# Fitting a nanobody to a RelE/ParE family toxin

A proline, the second of two in a row, offers its rigid, nonpolar ring from a loop of the target, a type II toxin-antitoxin system RelE/ParE family toxin from Bacteroidota. The site also includes basic side chains and a strand bearing two aspartates. All structures and outcomes here are computed, and none has been measured.

Target sequence: MIVSFGHKGLKSFFEKGDSKRLNSSHVEKIRNILARLSSAKDLRDMNYPGSNLHPLKKPPFRGFYSVNVSGNYRIVFRFENGDAYDVDYLDTH

Starting nanobody (VHH): QVQLVESGGALVQPGGSLRLSCAASGFTVDEYSMRWYRQAPGKEREWVAGMFADGGRTSYEDSVKGRFTISRDDARNTVYLQMNSLKPEDTAVYYCNVNVRRNYWGQGTQVTVSS

Backbone model:
Amino acid sequence: MIVSFGHKGLKSFFEKGDSKRLNSSHVEKIRNILARLSSAKDLRDMNYPGSNLHPLKKPPFRGFYSVNVSGNYRIVFRFENGDAYDVDYLDTH
Amino acid sequence: QVQLVESGGALVQPGGSLRLSCAASGFTVDEYSMRWYRQAPGKEREWVAGMFADGGRTSYEDSVKGRFTISRDDARNTVYLQMNSLKPEDTAVYYCNVNVRRNYWGQGTQVTVSS
Repeated sequence: MIVSFGHKGLKSFFEKGDSKRLNSSHVEKIRNILARLSSAKDLRDMNYPGSNLHPLKKPPFRGFYSVNVSGNYRIVFRFENGDAYDVDYLDTH
Repeated sequence: QVQLVESGGALVQPGGSLRLSCAASGFTVDEYSMRWYRQAPGKEREWVAGMFADGGRTSYEDSVKGRFTISRDDARNTVYLQMNSLKPEDTAVYYCNVNVRRNYWGQGTQVTVSS
């Protein structure tokens, strides 16, 4: 279950389908990522083809995981006991 | 449209205090995680403190824990960094940061701690 967001654009999209605060070319990919994350029971559920799931080692995201959206964009999150926290949408450049 | 403007940087003596401000426009400061970074001359920019959007949970780099406090004023749409017990190694340009559709930075504000 997704418990919290670091980004209102993701929250509005997940809760209300409002994509206006997301890059339009990423909307379908983000929809699929959030659906997987919401239903994930185990972190391994996020290790699907093309996700490039990996832990982040540097602050401020130490203890977070990352999956690819497109290009330099990522969805990052903490994951504990089947719940996702502080889910965020980042431009890493 | 998104804009961040830092202010409050000054010259202070070791042991002194400063409060930095980050005035935001184009979004409200409770909608996105807000972060402070700093960059000393010849060094890479490093993260200092952060405040998460949901719940306002805060986190700090180890060397500033207990001395620095991040806070926000939703009515003024401003994020603050209260810096206490300042040391010479805190000398840097301090930057405010947010990710919305992309990564945004302010111009920075200079903090100099000098005996």

Numbering runs sequentially along each chain, without an antibody scheme. Every replacement is made in the binder, and each design is compared with the incumbent, the best so far.

## R101L

Q: What does leucine do in place of Arg101 in CDR3?

A: Computed binding goes down sharply. Arg101 lies against target Arg21 and hydrogen-bonds to the target's Lys20 backbone, while its own backbone bonds to target Tyr73. With leucine, the binder cannot be placed reliably, so a long, polar side chain may be needed.

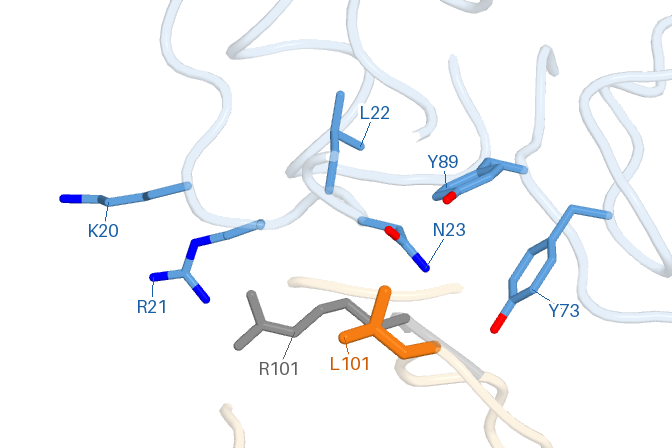
R101L near target Lys20, Arg21 and Tyr73, with the old side chain gray, the new one orange and target residues blue. The close-ups each come from a single predicted structure, whose polar contacts are dashed; the text follows the consensus of the predictions, so the two can differ.

## E31D/Y32W/R101Y

Q: How does Tyr101 fare alongside Asp31 and Trp32 in CDR1?

A: The design greatly underperforms in silico. Glu31 had salt bridges to target Lys8 and Arg21, and Tyr32 rested on target His7. No dependable complex emerges, and the blame cannot be divided among the replacements.

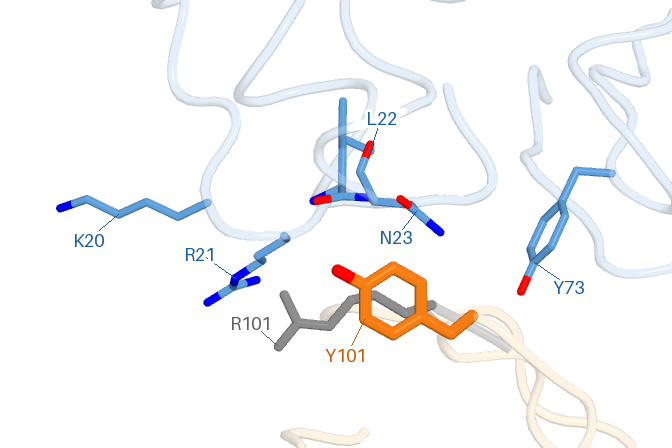
R101Y near target Lys20, Arg21 and Tyr73.

## N99Y

Q: What follows when Asn99 in CDR3 becomes tyrosine?

A: Computed binding falls steeply. Asparagine sits against target Leu90 and hydrogen-bonds to the backbone of target Asp91. The variant's placement is uncertain, perhaps because a larger side chain cannot fit beside this strand.

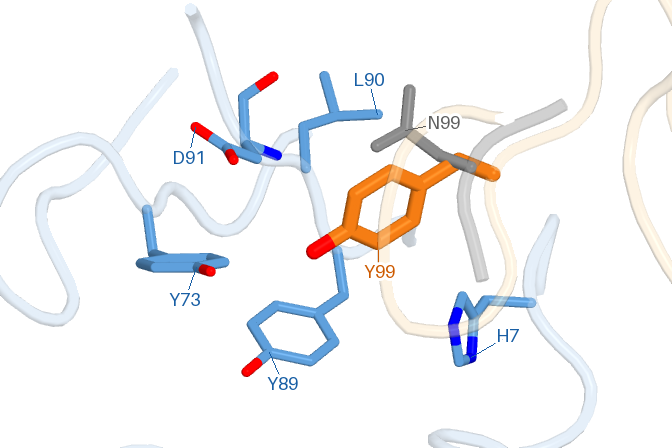
N99Y near target Tyr89, Leu90 and Asp91.

## F52N

Q: How does asparagine compare with Phe52 in CDR2?

A: Computed binding is about level, so the incumbent stays. Ring contacts with target Phe64 and Asp86 give way to a hydrogen bond with Asp86 and contact with target Gly6. The salt bridge to target Lys8 passes from binder Glu31 to Asp30. Gains and losses plausibly cancel.

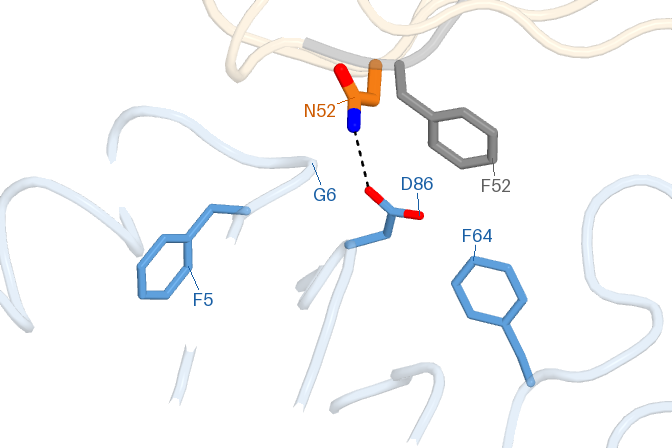
F52N near target Gly6, Phe64 and Asp86.

## D54R

Q: What does reversing the charge of Asp54 in CDR2 do?

A: This design outperforms the incumbent in silico and is carried forward. Aspartate touched target Ser4, hydrogen-bonded to target Phe5 and paired with target Lys11, whereas arginine finds no lasting partner. Those losses do not explain the gain, but contacts elsewhere may: binder Gly26 and Val100 now engage target Arg21, and binder Tyr32 bonds to the target's Gly9 backbone.

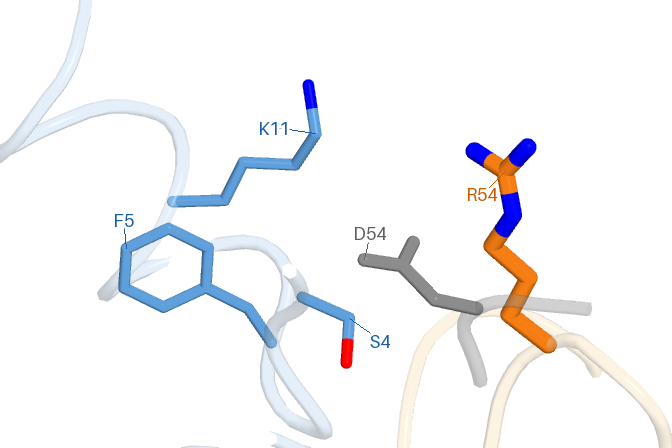
D54R near target Ser4, Phe5 and Lys11.

## R57G

Q: What happens when Arg57 in CDR2 becomes glycine?

A: The two designs roughly tie in silico, and Arg57 stays. A salt bridge to target Asp86 disappears, but so does a close approach to the like-charged target Arg78, which may compensate.

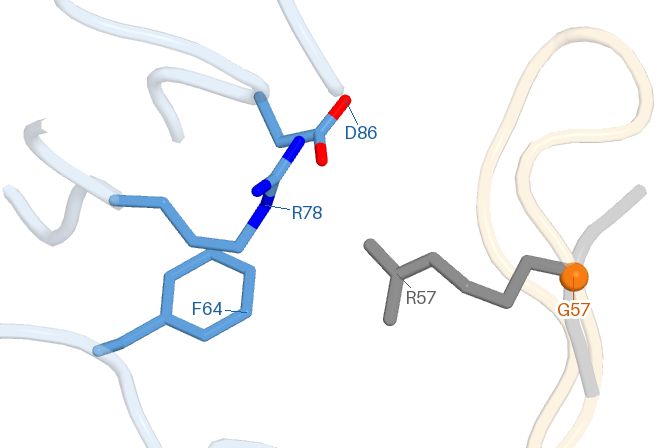
R57G near target Arg78 and Asp86.

## N99Y with Arg54 present

Q: How does Tyr99 fare on the current incumbent?

A: Again, computed binding drops far. Asn99 still meets target Leu90 and Asp91 in the incumbent, and tyrosine again leaves no trustworthy arrangement.

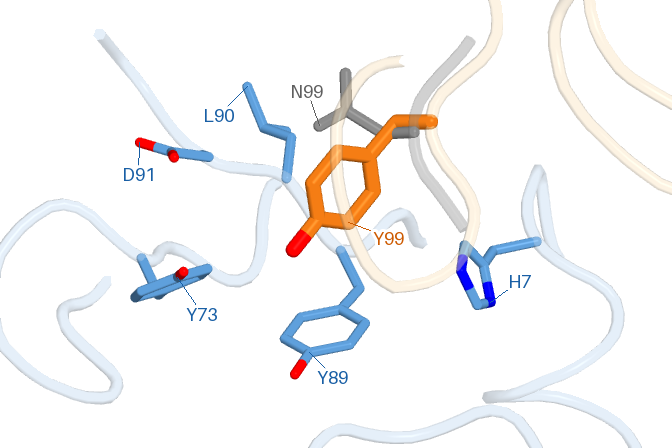
N99Y near target Tyr73, Leu90 and Asp91.

## S33N

Q: What does asparagine do in place of Ser33 in CDR1?

A: Computed binding goes up, making this the incumbent. Asparagine keeps serine's hydrogen bond to target Asp88 and restores a backbone-to-backbone bond with target Gly6, seen in the starting design. Its longer reach may allow both at once.

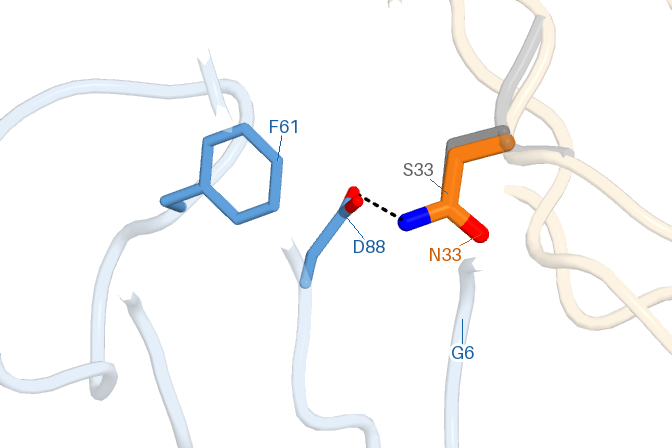
S33N near target Gly6 and Asp88.

## N103Y

Q: How does tyrosine compare with Asn103 in CDR3?

A: It underperforms by a wide margin in silico. Asn103 hydrogen-bonds with target Asp91 and His93, while tyrosine merely leans on Asp91. Binder Asn99 also switches its bond from the backbone of target Asp91 to that of Tyr89. A compact amide seems to suit this spot.

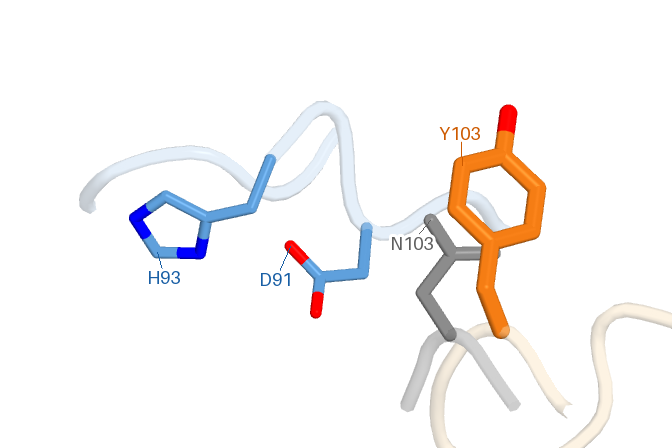
N103Y near target Asp91 and His93.

## F27Q/E31L/V100I

Q: What comes of Gln27 and Leu31 in CDR1, with Ile100 in CDR3?

A: Computed binding goes down heavily. Phe27 only grazed target Arg21, but Glu31 paired with target Lys8, and Val100 met target His7 and Arg21. Leucine cannot form that salt bridge, though with no reliable structure and several replacements the cause stays open.

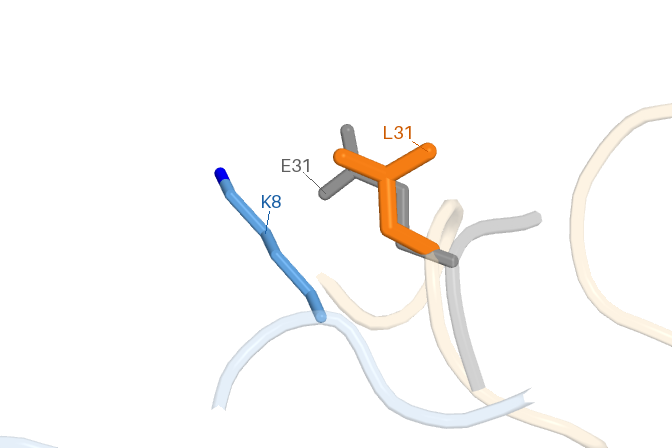
E31L near target Lys8.

## R35F/F52Y/R57Y

Q: What about Phe35 in CDR1, with Tyr52 and Tyr57 in CDR2?

A: The design far outperforms the incumbent in silico and takes its place. Arg35 touched target Pro60, and phenylalanine covers both Pro60 and Phe61. Position 52 leaves target Phe61 and Phe64 to rest on Pro60 and hydrogen-bond to its backbone. Tyr57 has no persistent contact, shedding both the attraction to target Asp86 and the likely repulsion from target Arg78. Aromatic rings probably suit the nonpolar proline loop, but no single replacement can be credited.

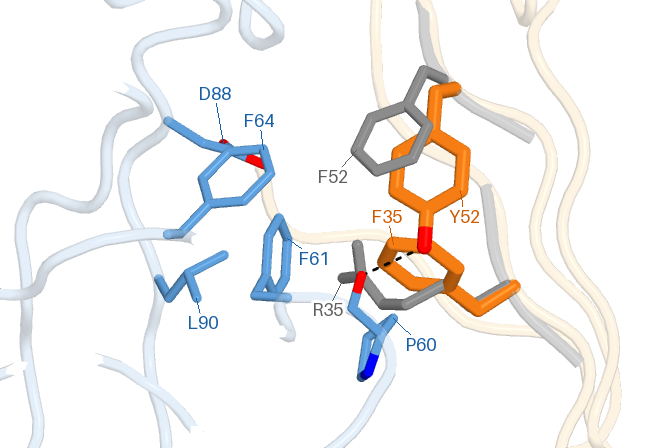
R35F/F52Y near target Pro60, Phe61 and Phe64.

## A53W/N99R/N103P

Q: How do Trp53 in CDR2 and Arg99 and Pro103 in CDR3 fare together?

A: They underperform severely in silico. Ala53 sat against target Gly6, and both asparagines bonded to target Asp91. The new complex is too uncertain to read, though added bulk or proline's missing backbone NH could be responsible.

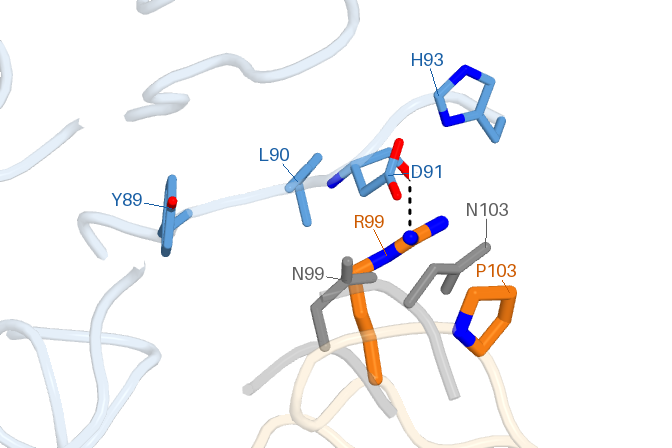
N99R/N103P near target Leu90, Asp91 and His93.

## V100N

Q: What does asparagine do in place of Val100 in CDR3?

A: Computed binding goes down markedly. Valine lay against target Arg21 and bonded through its backbone to target His7. Asparagine holds neither, and the binder shifts, losing contacts with target Lys8 and Leu90. Valine's small, nonpolar shape may seat the loop.

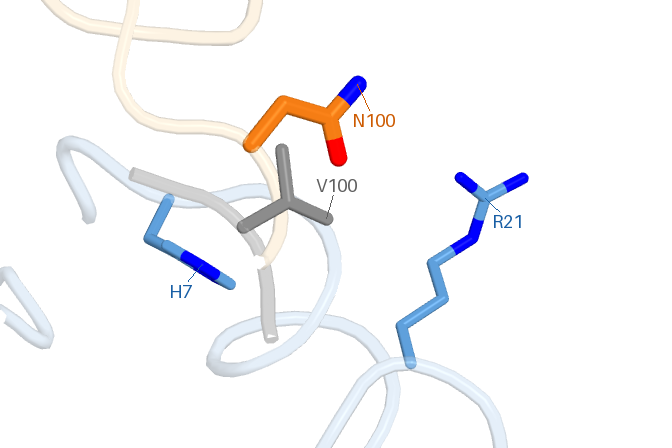
V100N near target His7 and Arg21.

## N103D

Q: What if Asn103 becomes the similarly sized aspartate?

A: A large drop in computed binding follows. Binder residues 102 and 103 both lose touch with target Asp91. Charge repulsion may contribute, although the tyrosine result suggests that the amide itself matters.

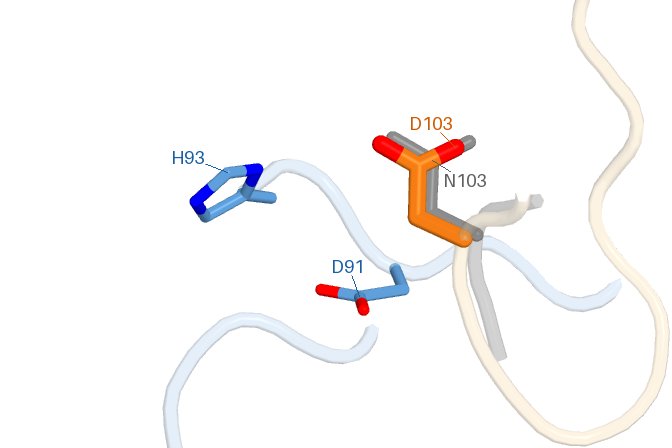
N103D near target Asp91 and His93.

## N103I

Q: How does nonpolar isoleucine fare at the same position?

A: It also underperforms greatly in silico. Contact with target Asp91 vanishes, and binder Asn99 leaves target Leu90. Binder Tyr52 gains contacts with target Phe61 and Phe64, apparently too little to offset the missing asparagine.

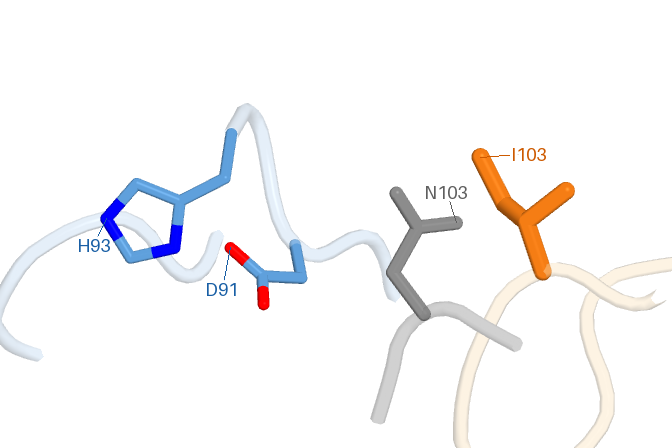
N103I near target Asp91 and His93.

## Y32K/Y52D/V100T

Q: What results from Lys32, Asp52 and Thr100, one in each CDR?

A: Computed binding falls far below the incumbent's. Tyr32 had rested on target His7 and Lys8, Tyr52 on target Pro60, and Val100 on target Arg21. No credible arrangement is found. Lost nonpolar surface is a possible cause, but the replacements cannot be separated.

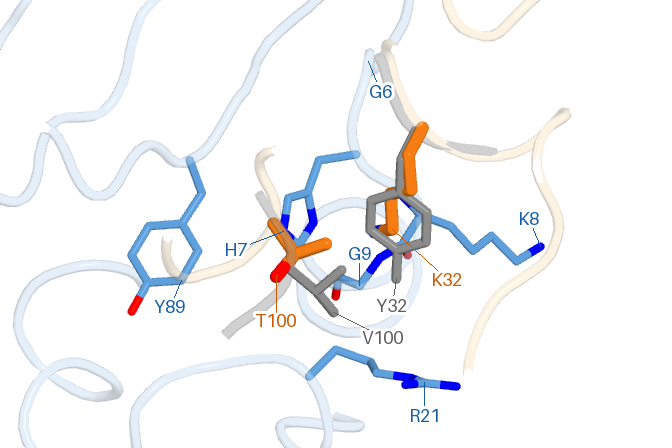
Y32K/V100T laid onto the earlier design's pose, near target His7, Lys8 and Arg21.

## S33N/R35F/F52Y/D54R/R57Y

The best design overall carries these replacements. It far outperforms the start in silico, and its interface is predicted with confidence.

Final sequence: QVQLVESGGALVQPGGSLRLSCAASGFTVDEYNMFWYRQAPGKEREWVAGMYARGGYTSYEDSVKGRFTISRDDARNTVYLQMNSLKPEDTAVYYCNVNVRRNYWGQGTQVTVSS

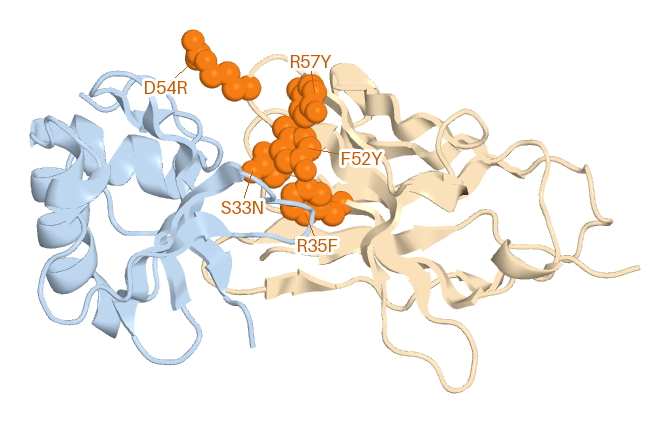
The whole final complex, with the target pale blue, the binder pale orange and side chains that differ from the start as orange spheres.

## What the target wants

The predictions favor aromatic side chains around the target's Pro59, Pro60 and Phe61, supplied by binder Phe35, Tyr52 and framework Trp47. Along target Gly6 to Gly9, they favor backbone pairing by binder Glu31 and Asn33, with the Tyr32 ring between them and Asn33 also reaching target Asp88.

In CDR3, they favor small, neutral amides at 99 and 103 beside target Leu90 and Asp91, and a compact valine at 100 and long arginine at 101 against target Arg21. Binder positions 54 and 57 need no direct contact.

The replacements to avoid are bulk at 99, a polar amide at 100, leucine at 101, and aromatic, acidic or aliphatic side chains at 103. Every tested design that alters CDR3 has much lower computed binding.